The target was general transcription and DNA repair factor IIH subunit TFB5, from Magnoliopsida.

Target sequence: MVNATKGLFVSCDIPMAQFIVNLNASLPAAHKFIIHVLDSTHFFVQPDVAGMIRSAISEFRDQNSYEKPT

Starting antibody Fv, numbered sequentially along each chain: VH: EVKLVESGGGLVQPGGSLKLSCATSGFTFSDADMYWVRQNSEKRLEWVAFINWDGSEKFYADIVKGRFTISRDNAKNTLYLQMSRLKSEDTAMYYCTRAMESISTGDHTPATLEDWGQGTLVTVSA VL: DIQMTQTTSSLSASLGDRVTISCRASQDISNYLNWYQQKPDGTVKLLIFYASTLYSGVPSRFSGSGSGTDYSLTISNLEQEDIATYFCQQGSKRPYTFGGGTKLEIL

Modelled complex:
């Protein structure tokens, strides 16, 4: 039986999803945070990066001036 | 190890009141959104109430609105459900549940119930 | 309210079998579909979230599939510990509703 890893469920639009994937890809292996890519707009990520993800989403919105999808 | 331990259930007459407690350990309670879910004698599960991590948001199922109050004490790692004006249809096993942490850019946060307590039985009978 | 229907209320199967439990939503729930296991003692555990993602610590013989309104839980190589009632639940829109459950018995 494998010890379970708790995680954080992330749901976002396609531009934000690509931003998150690219952010993860830019990190060294020890700091990679994506546990599962569930689909193109949904991820399961390490729980300790919640603040980083929220900050990155906020910064992405400010730089790109996009509207949230519905 | 995540633990959720409900207490405060019992037998009460219609119109009565009870306060349920859920003592928690094994996680940072003040970061977690919490739910109450109940299961009736026909084994149907029903969402009852929601409270977010700091208690600033609370939502109720329509059938309990105005009669039940969800609350939390983050210093004591405890979730509460104050039940008033109880009816026979409120008879159920009441489960304390911890929501899966999530971030959503959409209009709502999806609900997934990651951890469940063992439940506390509430019986409303004359 | 979104109705969640599990048309099969009970199933019987043998050890080692593969079973599939169905769940249908009254409207599109966009894969916000969870599966829970309730053991006979009342203990409830999350098995699958977001339609097909296996929760940590859940045996790989459990799997989820489906999309839109039609979803399934498949259990391969049934074991004695799989005796339980299985509930689907939509997490898309309040009130977050549950299916009626499917009780699995092992012959």
């Amino acid at each position: 039986m494998v010890n379970a890893t708790k995680g954080l469920f992330v749901s976002c639009d396609i531009p934000m999803a690509q931003f998150i994937v690219n952010l993860n890809a830019s990190l060294p292996a020890a700091h990679k945070f994506i546990i599962h890519v569930l689909d193109s707009t949904h991820f399961f990520v390490q729980p300790d990066v919640a603040g980083m993800i929220r900050s990155a989403i906020s910064e992405f919105r400010d730089q790109n001036s996009y509207e949230k999808p519905t | 190890e995540v633990k959720l331990v409900e207490s405060g259930g019992g037998l009460v007459q219609p119109g009565g009141s009870l306060k349920l407690s859920c003592a928690t350990s094994g996680f940072t309670f003040s970061d977690a959104d919490m739910y109450w879910v109940r299961q009736n004698s026909e084994k149907r599960l029903e969402w009852v109430a929601f409270i977010n991590w700091d208690g600033s948001e609370k939502f109720y199922a329509d059938i309990v609105k105005g009669r039940f109050t969800i609350s939390r004490d983050n210093a004591k790692n405890t979730l509460y459900l104050q039940m008033s004006r109880l009816k026979s249809e409120d008879t159920a096993m009441y489960y304390c549940t911890r929501a899966m942490e999530s971030i959503s850019t959409g209009d709502h946060t999806p609900a997934t119930l990651e951890d469940w307590g063992q439940g506390t039985l509430v019986t409303v009978s004359a | 309210d979104i109705q969640m229907t599990q048309t099969t209320s009970s199933l019987s199967a043998s050890l080692g079998d593969r079973v599939t439990i169905s769940c249908r939503a009254s409207q599109d729930i966009s894969n916000y579909l969870n599966w829970y296991q309730q053991k006979p003692d009342g203990t409830v555990k999350l098995l699958i979230f977001y339609a097909s993602t296996l929760y940590s610590g859940v045996p790989s013989r459990f799997s989820g599939s489906g999309s839109g309104t039609d979803y399934s839980l498949t259990i391969s190589n049934l074991e004695q510990e799989d005796i339980a009632t299985y509930f689907c639940q939509q997490g898309s829109k309040r009130p977050y509703t549950f299916g009626g459950g499917t009780k699995l018995e092992i012959l």

Nothing was measured; all structures and outcomes here came from computational prediction.

The first candidate changed Y to H at position 50 of VL, in CDR-L2. Y50 lay against target F9, L38, D39 and H42 and hydrogen-bonded to the last two. The variant's predicted engagement with the target faded, and the parent was kept. The complex could not be modelled reliably. Histidine is aromatic and polar too, but it was probably too short to cover that surface and reach both hydrogen-bond partners.

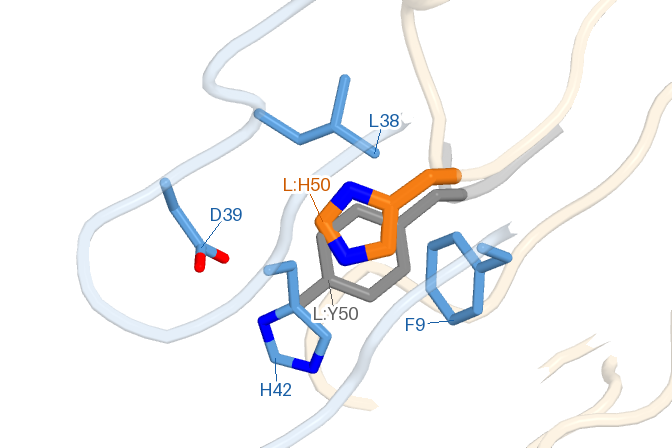
Y to H at VL position 50 beside target F9, L38, D39 and H42, with the old side chain gray, the new one orange and target residues blue. Only one of the repeated predictions is pictured each time, with dashes for its possible hydrogen bonds; some don't hold up in repeat predictions, and the text doesn't count them.

The next substitution was S to G at position 104 of VH, in CDR-H3, where the serine only grazed target S11. Binding was assessed by prediction as on par with the parent's, and the serine stayed. G104 also just brushed S11, while VL T53 picked up a contact with target H36. The serine side chain apparently contributed little.

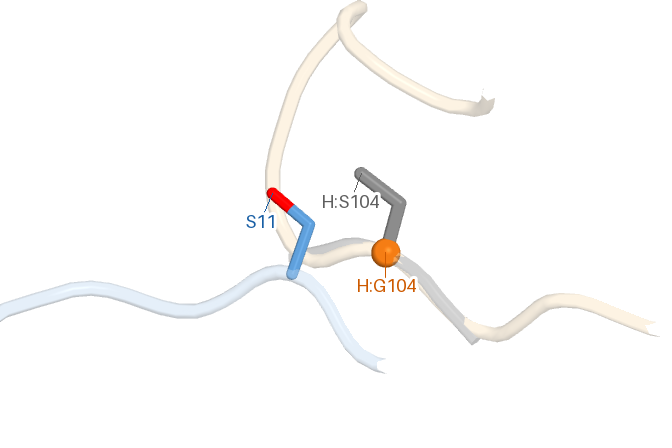
S to G at VH position 104, near target S11.

F to N at position 49 of VL replaced a framework residue that rested against target F9 and F44. This was a predicted loss for binding and was dropped. No dependable placement emerged for the variant. A small polar amide was presumably a poor substitute for a ring nestled against two other aromatic rings.

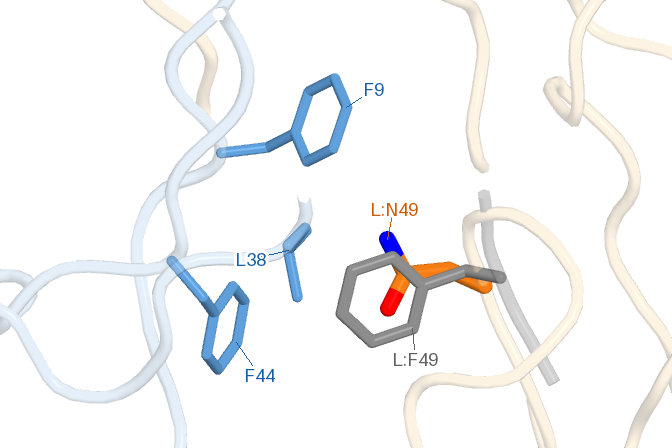
F to N at VL position 49, with target F9, L38 and F44.

Another candidate changed S to Y at position 102 of VH, a CDR-H3 residue touching target F9. Predicted binding afterwards was tentatively unchanged, so the parent stood. Y102 still touched F9, but VL F49 lost its own contact there. The added ring may simply have traded one contact for another around an already well-covered residue.

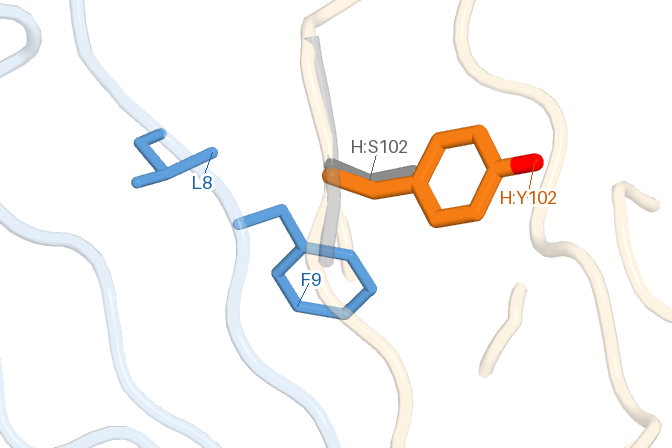
S to Y at VH position 102, with target L8 and F9.

S to R at position 104 of VH was paired with Y to F at position 50 of VL. S104 skimmed target S11, and Y50 met target F9, L38, D39 and H42. Following these substitutions, the modelled complex was less stable, and neither was kept. Its geometry was uncertain. Phenylalanine lacks the hydroxyl that likely served the hydrogen bonds to D39 and H42, although the bulky new arginine could also have been responsible.

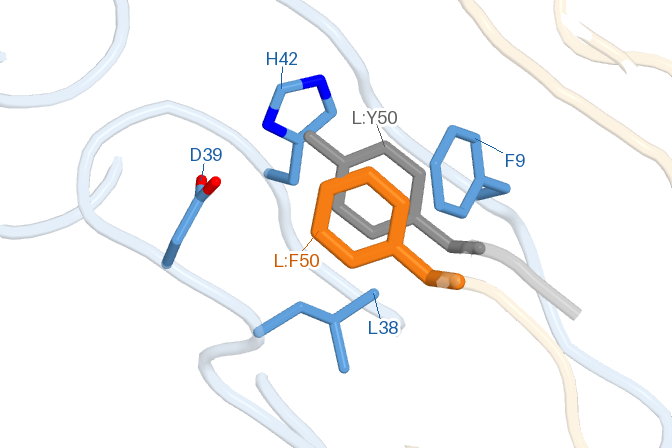
Y to F at VL position 50, with target F9, L38, D39 and H42.

The following candidate combined R to Y at position 98 and I to K at position 103 of VH with Y to T at position 50 of VL. R98 sat near the like charge of target K6. I103 contacted target L8, A50, I53 and R54, and its backbone hydrogen-bonded to that of F9 and S11. Y50 held the patch around target D39 and H42. The candidate was flagged as probably far looser than the parent in the prediction, and was discarded. No trustworthy structure resulted. Any relief of repulsion at K6 was plausibly outweighed by putting a charge into a largely hydrophobic site beside R54, by losing the ring at position 50, or by both.

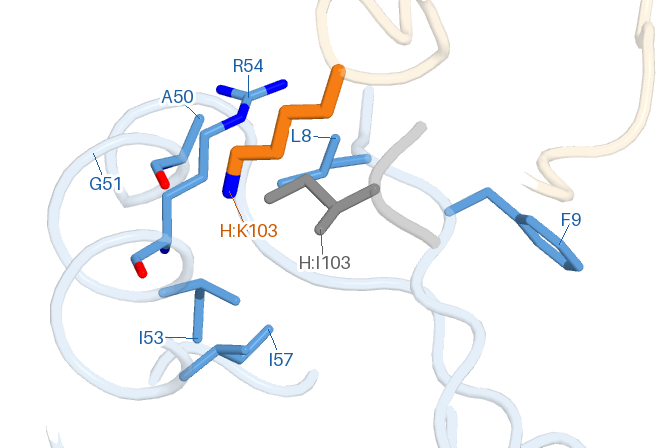
I to K at VH position 103, laid onto the parent's pose, with target L8, F9, A50, G51, I53, R54 and I57.

I to L at position 103 of VH came with Y to R at position 50 of VL. I103 sat between target strand residue L8 and the helix bearing I53 and R54, while Y50 covered target F9, L38, D39 and H42. Predicted engagement faded sharply, and the parent remained. The variant's position on the target was unresolved. Arginine could in principle pair with D39, but it offers no aromatic ring for F9 and L38. It was the more drastic change, though this pair could not separate the two effects.

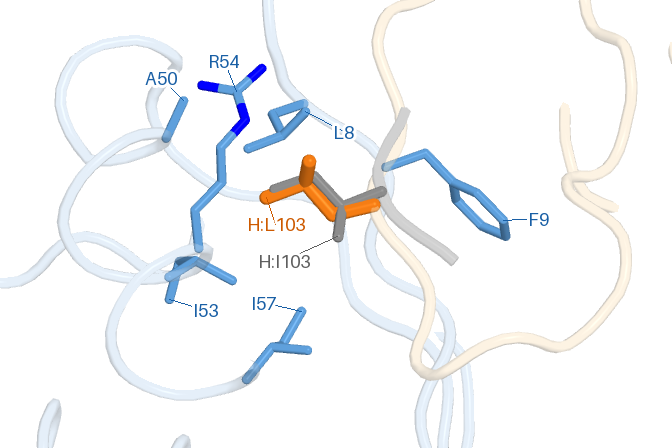
I to L at VH position 103, with target L8, F9, A50, I53, R54 and I57.

Next came D to Y at position 115 of VH, with Y to G at position 32 and Y to F at position 50 of VL. D115 formed a salt bridge with target K6. Y32, in CDR-L1, lay against target F9 and H42 and hydrogen-bonded to S11 and H42, and Y50 bonded to D39 and H42. Computed binding was much weaker than the parent's, so all three were dropped. The model gave no reliable arrangement. Removing a charge pair, a ring and two hydroxyls together probably stripped away too much, with no single cause identifiable.

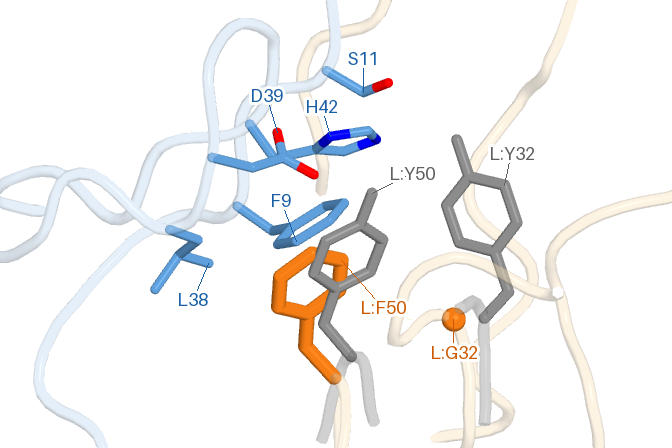
Y to F at VL position 50 and Y to G at VL position 32, with target F9, S11, L38, D39 and H42.

G to N at position 106 of VH altered a CDR-H3 residue with no consistent target contact. The substitution was predicted to be binding-neutral and was not adopted. N106 found no steady partner either, and VL S56 lost its contact with target A4. The loop seemed to tolerate a side chain here without gaining anything from this one.

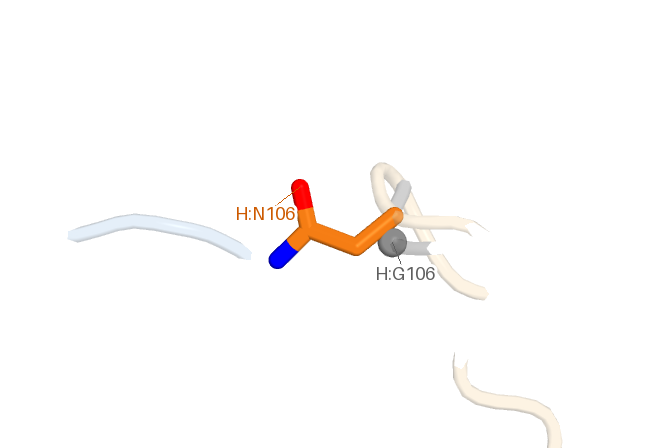
G to N at VH position 106, with no target residue close enough to be drawn.

Three VH substitutions were then made together: S to A at position 102, T to I at position 105 and G to Y at position 106. S102 touched target F9. T105 made a backbone hydrogen bond with target S11 and contacted C12 and I57, while G106 had no regular partner. Predicted binding afterwards was tentatively improved, and this candidate became the parent. A102 kept the F9 contact. I105 kept the threonine's interactions, added contacts with target D13 and R61, and hydrogen-bonded through its backbone to R61. Y106 hydrogen-bonded to the backbone of C12. Elsewhere, VL T53 reached target H36, and VL Y32 lost its bond to S11. The larger side chains likely extended the grip of CDR-H3 across the target's loop and helix, but no single substitution could be credited.

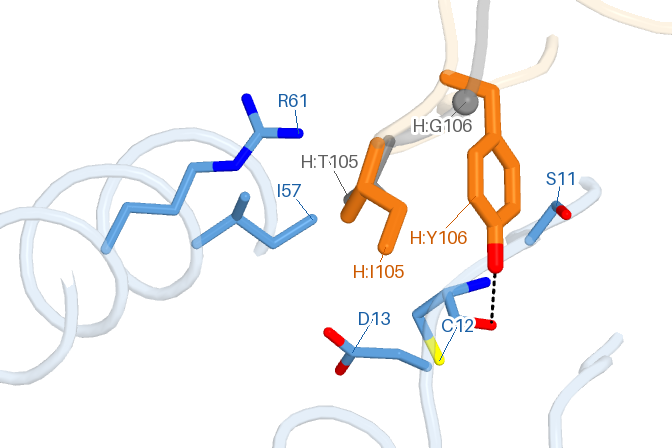
T to I at VH position 105 and G to Y at VH position 106, with target S11, C12, D13, I57 and R61.

On this parent, Y to V at position 106 and E to S at position 114 of VH joined Y to W at position 32 of VL. Y106 bonded to the backbone of target C12, E114 lightly touched target K6 and G7, and Y32 contacted target F9 and H42, hydrogen-bonding to the latter. Following these substitutions, the predicted complex was far less stable, and the parent was retained. The new contacts could not be established. Valine may have fallen short of C12, tryptophan may have fitted poorly beside H42, and serine removed a negative charge near K6; their shares were unknown.

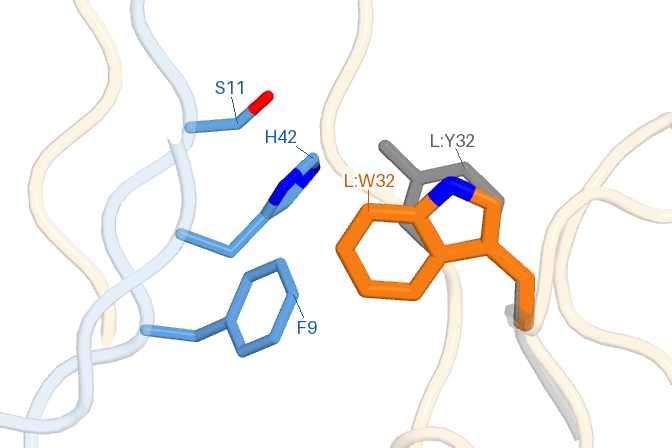
Y to W at VL position 32, laid onto the parent's pose, with target F9, S11 and H42.

I to L at position 103 of VH was then tried alone. In this parent, I103 contacted target L8, I53 and R54 and paired through its backbone with F9 and S11. The candidate was flagged as probably far tighter than the parent in the prediction, and took its place. L103 had the same partners, so the contacts did not explain the gain. Leucine branches farther from the backbone and may have fitted better between strand and helix. In hindsight, the earlier loss with this substitution likely came from the accompanying arginine at VL position 50, though the parent had also changed since then.

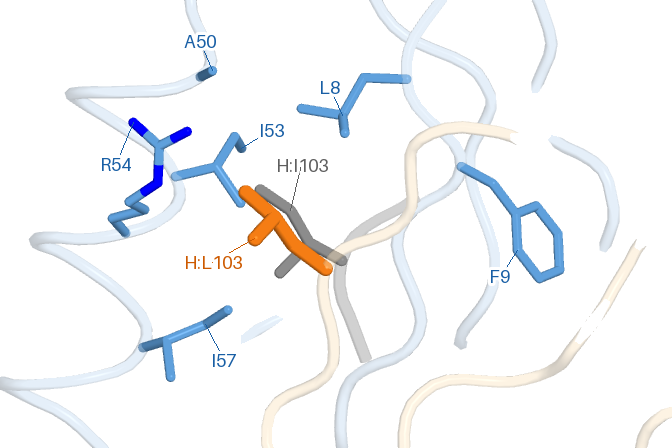
I to L at VH position 103, with target L8, F9, A50, I53, R54 and I57.

A to V at position 102 of VH was combined with Y to R at position 32 of VL. Both old residues touched target F9, and Y32 also lay against H42 and hydrogen-bonded to it and to S11. The variant's predicted engagement fell steeply, and it was set aside. No credible binding geometry was obtained. Position 102 had earlier tolerated tyrosine, which made the loss of the Y32 ring and hydroxyl the likelier cause, although valine's branching near the backbone could not be excluded.

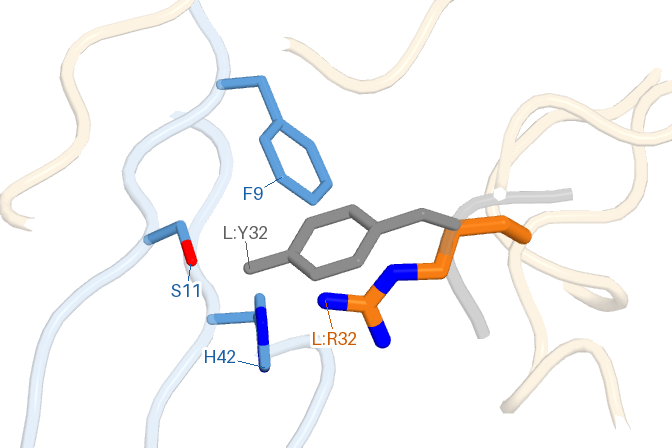
Y to R at VL position 32, with target F9, S11 and H42.

The next candidate changed L to I at position 103 and Y to D at position 106 of VH. L103 sat against target L8, I53 and R54, while Y106 now rested on target C12 and hydrogen-bonded through its backbone to R61. Modelled binding was much weaker than the parent's, and neither substitution was kept. I103 retained the backbone pairing and touched A50 and I57 as well. D106 only grazed R61, despite their opposite charges, and VL Y32 no longer lay against target H42. Undoing the favorable leucine could explain much of the loss, and giving up the ring at C12 may have added to it. Touching more residues at position 103 evidently did not ensure a better fit.

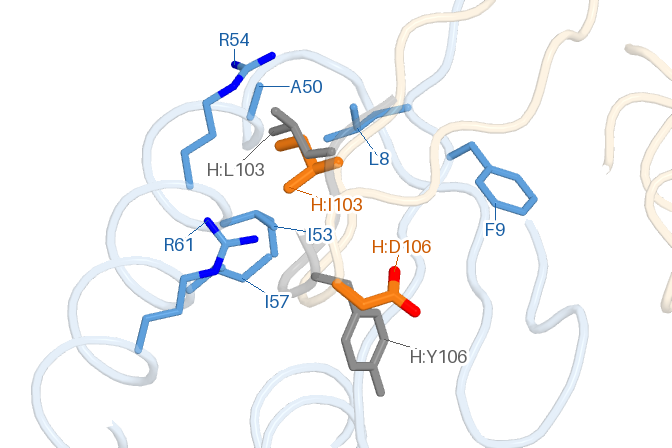
L to I at VH position 103 and Y to D at VH position 106, with target L8, F9, A50, I53, R54, I57 and R61.

E to M at position 101 of VH was paired with Y to Q at position 55 of VL. E101 contacted target L8 and made a backbone hydrogen bond with F9, and Y55 hydrogen-bonded to target K6. The pair was a predicted gain for binding and was carried forward. M101 preserved both interactions and also reached target T5, whereas Q55 only brushed K6. An uncharged, flexible methionine plausibly suited the hydrophobic L8 better than glutamate had, but the two substitutions were not tested apart.

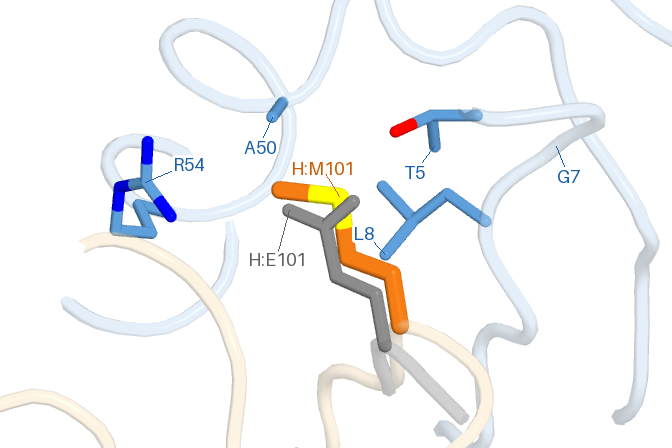
E to M at VH position 101, with target T5, G7, L8, A50 and R54.

That candidate was the best overall, with a confidently modelled interface and predicted binding far better than at the start. It carried M101, A102, L103, I105 and Y106 in VH and Q55 in VL.

Final sequence: VH: EVKLVESGGGLVQPGGSLKLSCATSGFTFSDADMYWVRQNSEKRLEWVAFINWDGSEKFYADIVKGRFTISRDNAKNTLYLQMSRLKSEDTAMYYCTRAMMALSIYDHTPATLEDWGQGTLVTVSA VL: DIQMTQTTSSLSASLGDRVTISCRASQDISNYLNWYQQKPDGTVKLLIFYASTLQSGVPSRFSGSGSGTDYSLTISNLEQEDIATYFCQQGSKRPYTFGGGTKLEIL

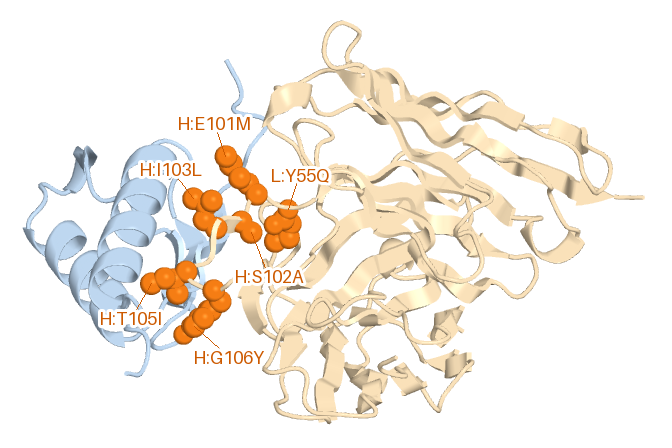
The whole final complex, with the target pale blue, the binder pale orange and side chains that differ from the start as orange spheres.

The predictions favored a CDR-H3 running along the target's strand, with the backbones of VH positions 101, 103 and 105 hydrogen-bonded to target F9 and S11. The side chains there were best hydrophobic: M101 against target T5 and L8, L103 against L8, I53 and R54, and I105 against C12 and F60. Leucine over isoleucine at position 103 was the only gain isolated to one substitution. Farther along, VH Y106 covered target C12, and VH D107 formed a salt bridge with target R61. Alanine sufficed at VH position 102, and position 104 needed no side chain.

The predictions also favored keeping the VL aromatics around target F9: F49, which joined VH M100 against target F44, and Y32 and Y50, which supplied hydrogen bonds to target H42 and, from Y50, to D39. Every candidate that replaced one of these three rings fared worse, although only positions 49 and 50 were tested alone. The changes to avoid were replacing those rings and, less certainly, putting a charge at VH position 103 or a shorter side chain in place of VH Y106.